# Substitutions in a minibinder for a bacterial response regulatory domain-containing protein

The target is a bacterial response regulatory domain-containing protein: MARKILIVDDEPSITVPLKFLMEQNRFDVMVVHSGEDALTAIEVFEPDLVLLDVMLPAVDGFQVCQSLRENPLRKNLKIVFLSAMTRDLDIAKGNTLGADAYITKPFSNAEVVRQVKDLLSG

The starting binder is: MSLIEKYAKELFEQFKDNPEEFKRIAKSVAEMFGDPELEKKFKEYYIKKAREEGREEAERELERFLR

This is the structural model for those sequences.
Amino acid sequence: MARKILIVDDEPSITVPLKFLMEQNRFDVMVVHSGEDALTAIEVFEPDLVLLDVMLPAVDGFQVCQSLRENPLRKNLKIVFLSAMTRDLDIAKGNTLGADAYITKPFSNAEVVRQVKDLLSG
Amino acid sequence: MSLIEKYAKELFEQFKDNPEEFKRIAKSVAEMFGDPELEKKFKEYYIKKAREEGREEAERELERFLR
């Protein structure tokens, strides 16, 4: 039974190769392009892990993370930020909101795959 | 079907009406996987499939960008 990854990012140059990378590692993948669609997709797809961009139109990734952590039905959902926002304050904000990891762009394939597998092996 | 052919098919289906976007995304995939031959294979597949489906505008635009 394949673990399910939701990718949330509005840039196809990120989402397409990242989807291929996750599928190559035998994950089942859904991609959405907005925070609102992410919240809907979580209810429908029920992912095990979300790769979540911070800079999303309207509802940003911090807001999505906060909303997910306020839902006790999703307490086991792994949330990994994947973001161009690299300052220590931004990373700290992600951790404070309850993200399980924060990966900065640009990232290596090995870094993302290792982090996803470590969080899901648990 | 090879994994590369599967990805090429997915890229074609998603971007067949937008060859400039296809070119940008194919490059991004090749860069992420560190394999410049992937971009060439994706472009070759795109041109072949566009011809087969009668999408000559997309084929001509991509051939222009490949030059």
């Amino acid at each position: 039974m394949a673990r399910k990854i939701l990718i949330v990012d509005d840039e196809p140059s990120i989402t397409v190769p990242l989807k291929f990378l996750m599928e190559q590692n035998r994950f089942d993948v859904m991609v959405v392009h907005s925070g609102e669609d992410a919240l809907t997709a979580i209810e429908v797809f029920e992912p095990d892990l979300v790769l979540l961009d911070v800079m999303l139109p309207a509802v940003d990734g911090f807001q999505v993370c906060q909303s997910l952590r306020e839902n006790p039905l999703r307490k086991n959902l792994k949330i990994v930020f994947l973001s161009a926002m690299t300052r220590d304050l931004d990373i700290a904000k992600g951790n404070t909101l309850g993200a399980d990891a924060y990966i900065t762009k640009p990232f290596s394939n090995a870094e993302v795959v290792r982090q996803v597998k470590d969080l899901l092996s648990g | 079907m090879s994994l590369i052919e599967k990805y090429a098919k997915e890229l074609f289906e998603q971007f067949k009406d937008n060859p400039e976007e296809f070119k940008r995304i194919a490059k991004s995939v090749a860069e992420m996987f560190g394999d410049p031959e992937l971009e060439k294979k994706f472009k070759e597949y795109y041109i072949k499939k566009a011809r087969e489906e009668g999408r000559e505008e997309a084929e001509r635009e991509l051939e222009r960008f490949l030059r």

All structures and binding outcomes here are predicted from models of the complex rather than measured.

1. What do the binder substitutions E10->M, R24->M and M32->I do? Prediction: computed binding goes down sharply. In the starting binder, E10 and R24 form salt bridges with target K19 and E11 respectively, while M32 lies against target P17, F107 and N109. The variant cannot be placed reliably, so losing those charge pairs is only a possible cause. The starting design remains the current lead.

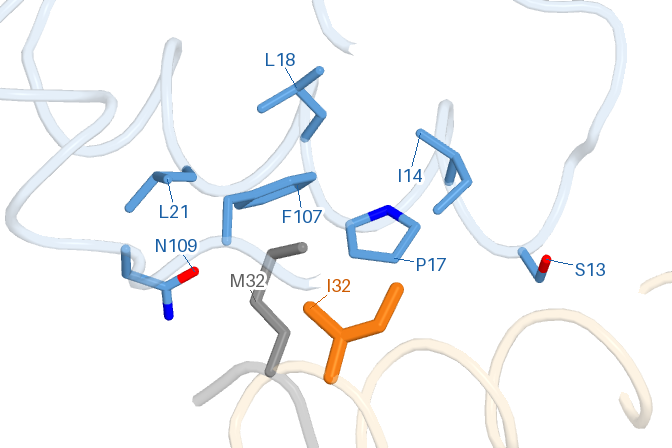
M32->I is shown with the old side chain gray, the new one orange and target residues, including P17, F107 and N109, blue. Each close-up shows one of several predicted models, with close polar atoms joined by dashes; the text goes by what most predictions agree on, which may be fewer bonds.

2. How does the binder fare with E10->Q and F33->W? Prediction: there is a large drop in computed binding, and the pair is discarded. Binder F33 rests on target F20 and L21. Tryptophan may be too bulky there, but the variant has no dependable pose, and it also removes the charge that pairs with target K19.

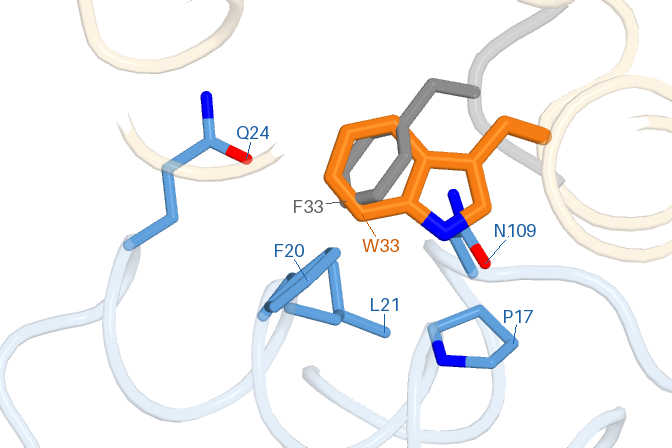
F33->W is shown beside target F20, L21 and Q24.

3. What if E10->Q comes with Y7->Q instead? Prediction: computed binding goes up, making this the current lead. In the binder's first helix, E10 pairs with target K19 but sits near the like charge of target E23. Neutral Q10 hydrogen-bonds to both, plausibly relieving repulsion. Binder Q7 still touches target F20, though without tyrosine's hydrogen bond to its backbone. Either substitution could supply the gain.

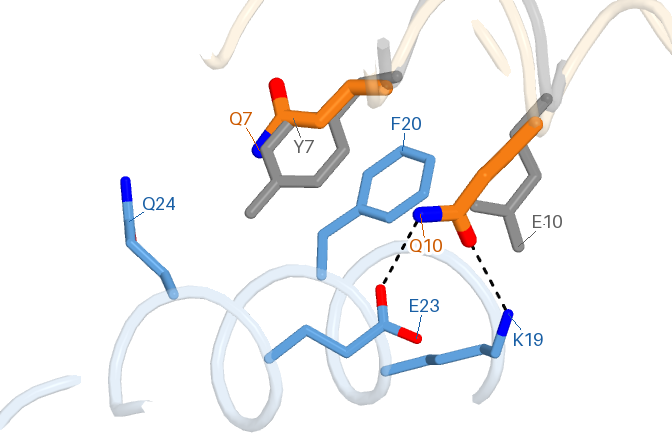
E10->Q and Y7->Q appear with target K19, F20, E23 and Q24.

4. What follows from F15->Y and S28->T? Prediction: computed binding falls far below the current lead's. Binder F15 sits against target V16, whereas tyrosine only grazes V16 and P12. Binder T28 keeps serine's contact with target S13, and Q10 slips off target F20. Poorer nonpolar packing may outweigh the contacts gained elsewhere.

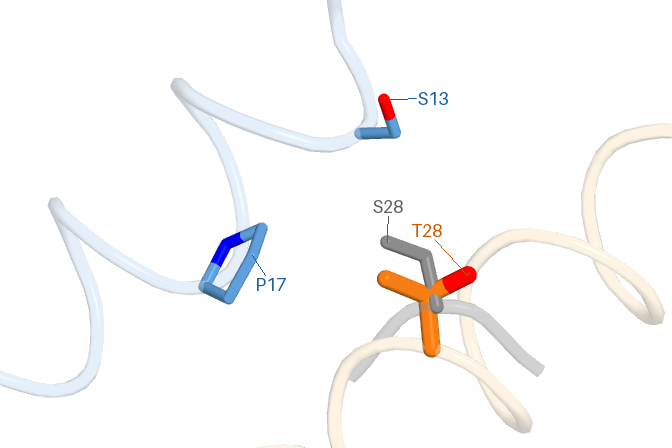
S28->T is drawn near target S13 and P17.

5. Where do L3->F, L11->Y and F33->K take the design? Prediction: computed binding goes down steeply. Binder L3 meets target Q24, L11 meets target F20, and F33 covers target P17, F20, L21 and Q24. Lysine would put a charge on a largely nonpolar patch, a plausible penalty, though no trustworthy complex emerges to check it.

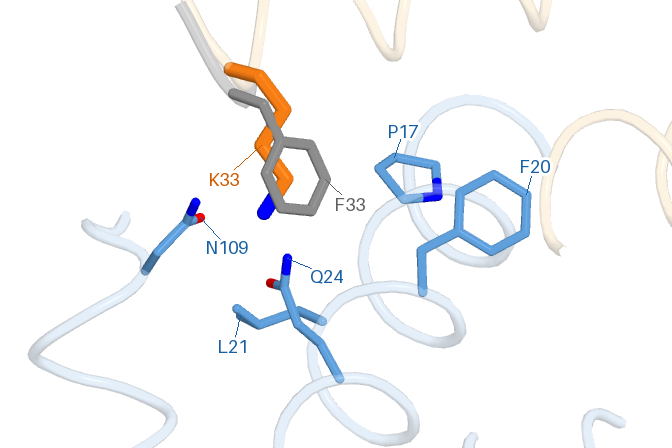
F33->K is overlaid on the earlier design's pose near target P17, F20 and L21.

6. What happens with Q7->H, I25->V and S28->H? Prediction: the result is much lower computed binding. Binder H7 adds a hydrogen bond to target E23 and H28 adds one to target S13. Meanwhile, binder V25 no longer reaches S13, and Q10 loses its bond to target K19. These mixed changes do not readily explain so large a fall.

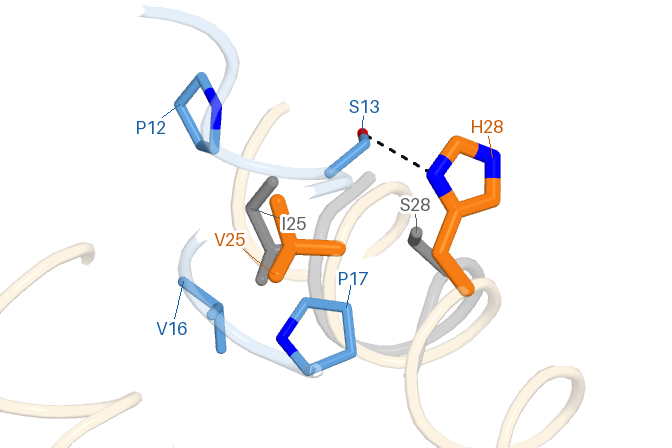
I25->V and S28->H are shown with target P12, S13 and V16.

7. How do Q7->I and F33->L compare with the current lead? Prediction: computed binding goes down by a wide margin. Both original binder residues touch target F20. Their replacements are nonpolar, yet the variant finds no clear placement, which suggests that shape or aromatic character matters as well as greasiness.

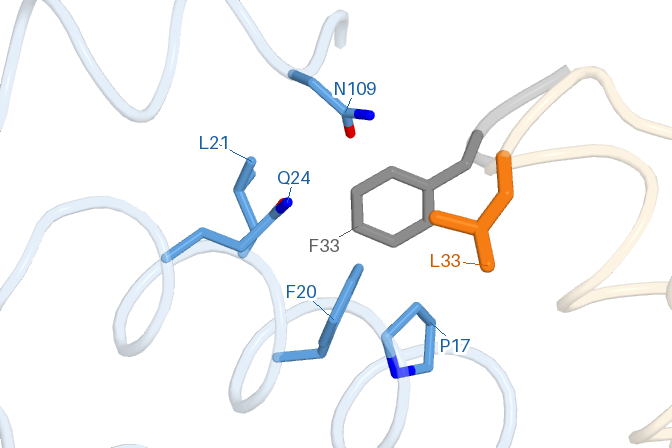
F33->L appears beside target P17, F20, L21 and Q24.

8. What is the effect of L3->F, Q7->N and V29->F? Prediction: computed binding drops heavily. V29, in the binder's second helix, nestles against target P17 and F20, while L3 and Q7 meet target Q24 and F20 respectively. Larger rings and a shorter amide could upset this fit, but the modelled pose is too uncertain to say.

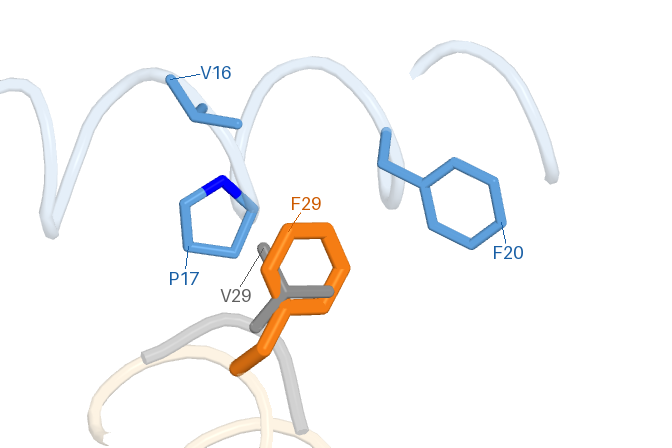
V29->F is drawn with target V16, P17 and F20.

9. What about L3->M, E21->D and R24->L? Prediction: these send computed binding far down. Binder L3 contacts target Q24, and E21 only brushes target P12. Leucine cannot keep binder R24's salt bridge to target E11, but without a reliable complex the cause stays open.

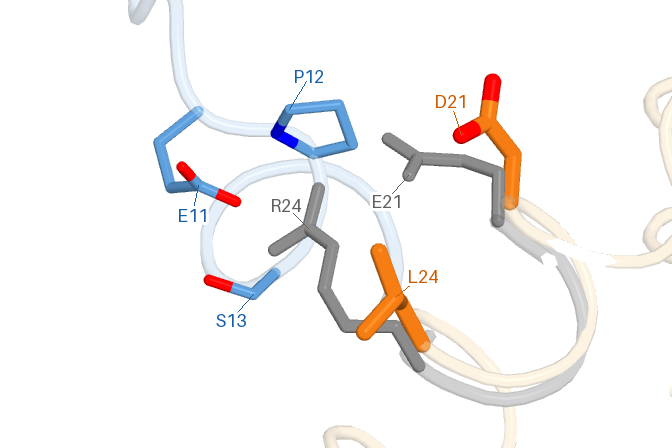
R24->L and E21->D are overlaid on the earlier design's pose near target E11, P12 and S13.

10. What comes of L3->I, I25->V and M32->L? Prediction: computed binding goes up, and this becomes the current lead. Binder L32 keeps methionine's contacts with target P17, F107 and N109 and adds L21, perhaps filling that hydrophobic patch better. Binder I3 stays on target Q24, and V25 holds target P12 and V16 while leaving S13. Elsewhere, binder Q7 gains a hydrogen bond to target Q24 and F15 reaches target P12. The salt bridge from binder R24 disappears, so it seems dispensable here. No substitution can be credited alone.

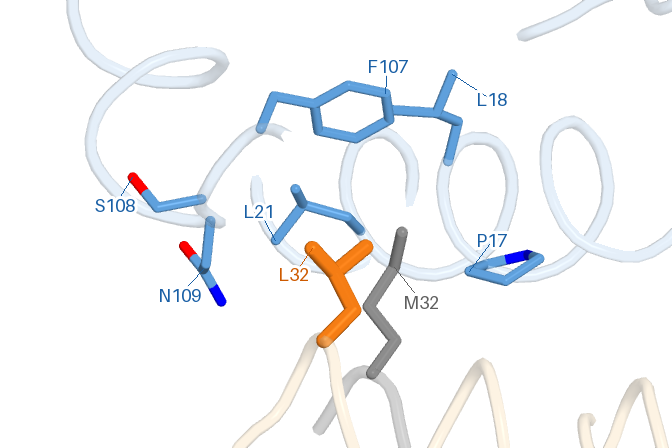
M32->L is shown among target P17, L21, F107 and N109.

11. How does the current lead respond to I4->V, V29->F and E31->R? Prediction: its computed binding goes down markedly. Binder positions 4 and 31 make no lasting target contact before or after. F29 extends to target V16, but binder Q7 loses its hydrogen bond to target Q24, and Q10 leaves target K19 and F20. The ring may nudge the first helix out of position.

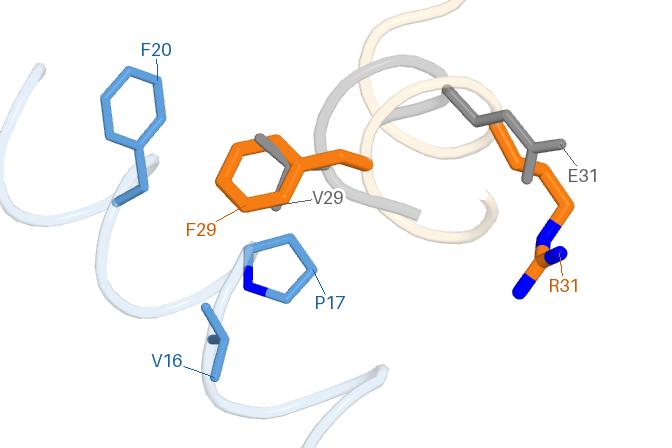
V29->F and E31->R appear with target V16, P17 and F20.

12. What do E20->K, F22->M and S28->G bring? Prediction: a steep loss of computed binding follows. Of these binder residues, only S28 steadily touches the target, at S13. Glycine removes that side chain and tends to loosen helices, while replacing F22 might disturb the binder's own fold. No credible pose is available to test either idea.

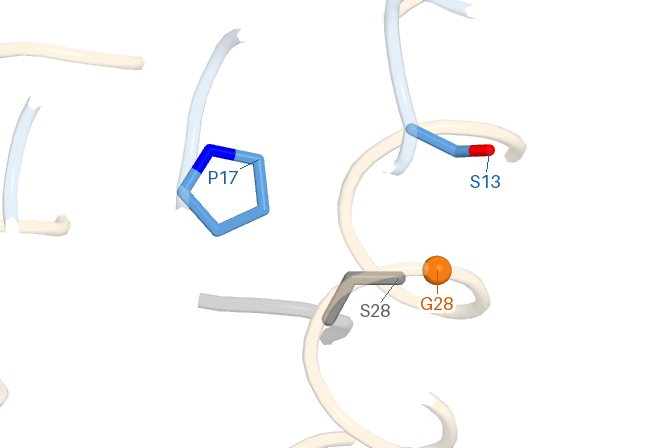
S28->G is drawn beside target S13 and P17.

13. And if S28->G is paired with E31->R? Prediction: computed binding goes down greatly, and the binder's placement is unresolved. Binder E31 has no stable target partner, so suspicion falls on losing the serine against target S13, although glycine is not tested alone.

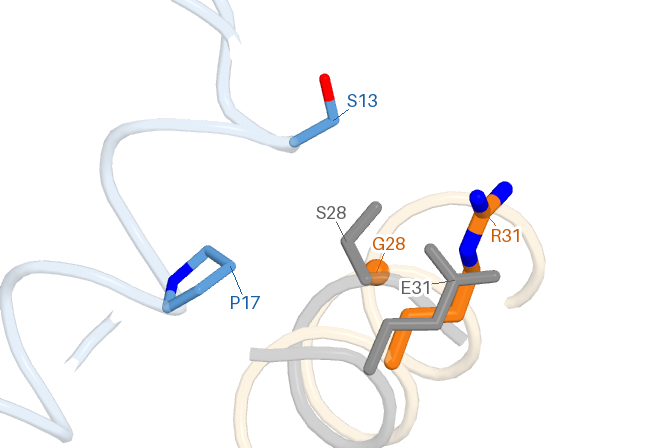
S28->G and E31->R are shown with target S13 and P17.

14. What does V29->F do alongside K40->R? Prediction: computed binding ends up far lower. Position 40, in the binder's third helix, has no steady target contact with either side chain. Binder F29 again adds target V16 while Q7 and Q10 lose their hydrogen bonds. The echo of step 11 points toward the ring's bulk.

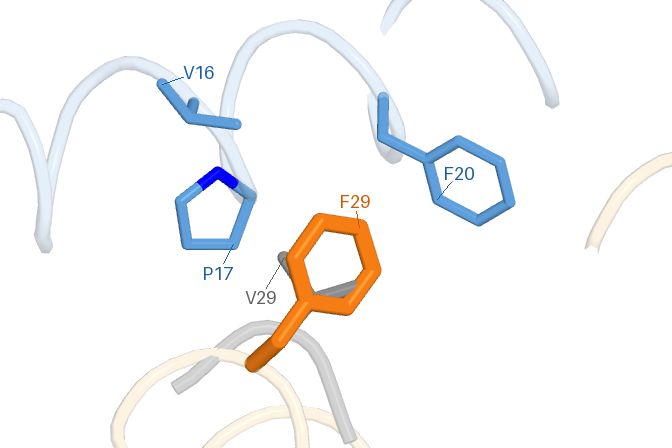
V29->F appears near target V16, P17 and F20.

15. How do Q10->E, V29->F and E31->R work together? Prediction: computed binding goes down substantially. Binder Q10 engages target K19 and F20, but E10 holds neither, and R31 finds no partner. Binder F29 reaches target V16, while L11 leaves target F20 and F33 leaves target Q24. Restoring the charge does not restore the original salt bridge, possibly because the interface has shifted.

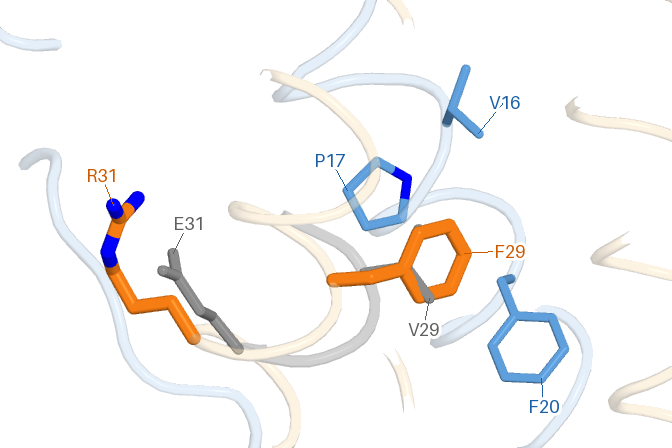
V29->F and E31->R are drawn with target V16, P17 and F20.

16. What results from S28->G with E59->R? Prediction: the fall in computed binding is large. E59, in the binder's fourth helix, makes no persistent target contact, whereas S28 rests on target S13. Like the other glycine variants, this one lacks a convincing pose, which implicates the substitution they share.

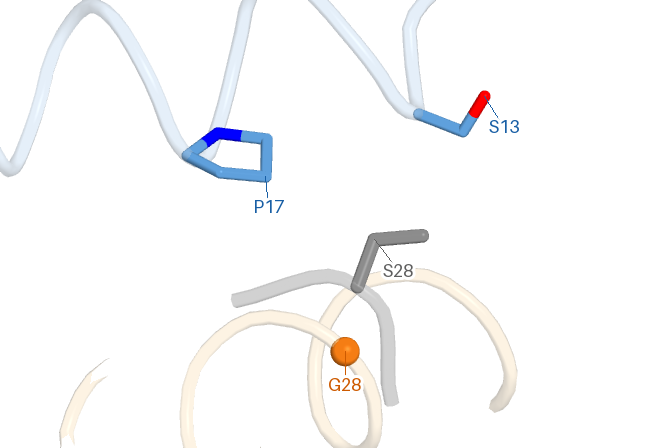
S28->G is shown next to target S13 and P17.

The best design comes from step 10. It carries L3->I, Y7->Q, E10->Q, I25->V and M32->L, with a confidently modelled interface and computed binding far above the start.

Its sequence is: MSIIEKQAKQLFEQFKDNPEEFKRVAKSVAELFGDPELEKKFKEYYIKKAREEGREEAERELERFLR

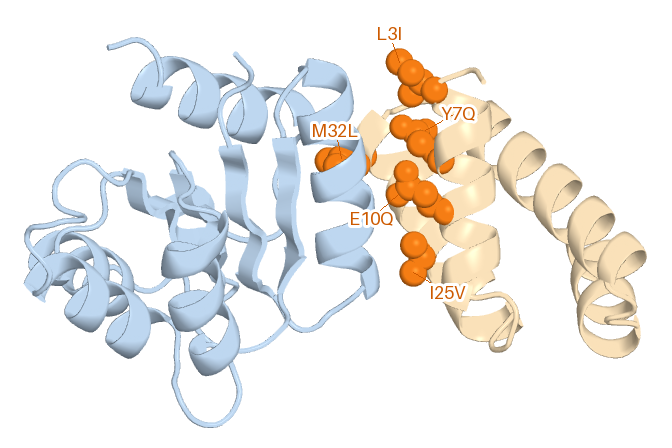
The final complex has the target pale blue and the binder pale orange, with side chains that differ from the start as orange spheres.

The predictions favor a binder that fits closely around the target helix bearing P12, V16, P17, F20 and L21. Nonpolar binder residues carry this fit: L11 on target F20, F15 and V25 on P12 and V16, compact V29 on P17 and F20, L32 on P17, L21 and F107, and aromatic F33 on F20 and L21. At the polar edge, they favor neutral glutamines at binder positions 7 and 10, hydrogen-bonded to target Q24 and K19 respectively. Binder I3 lies against target Q24, and a small serine at 28 meets target S13.

The predictions disfavor designs with phenylalanine at binder position 29, with glycine, threonine or histidine at 28, or with tryptophan, lysine or leucine at 33, although each of these comes with other substitutions. Extra contacts appear to be a poor trade when they displace the existing ones around target K19 and F20.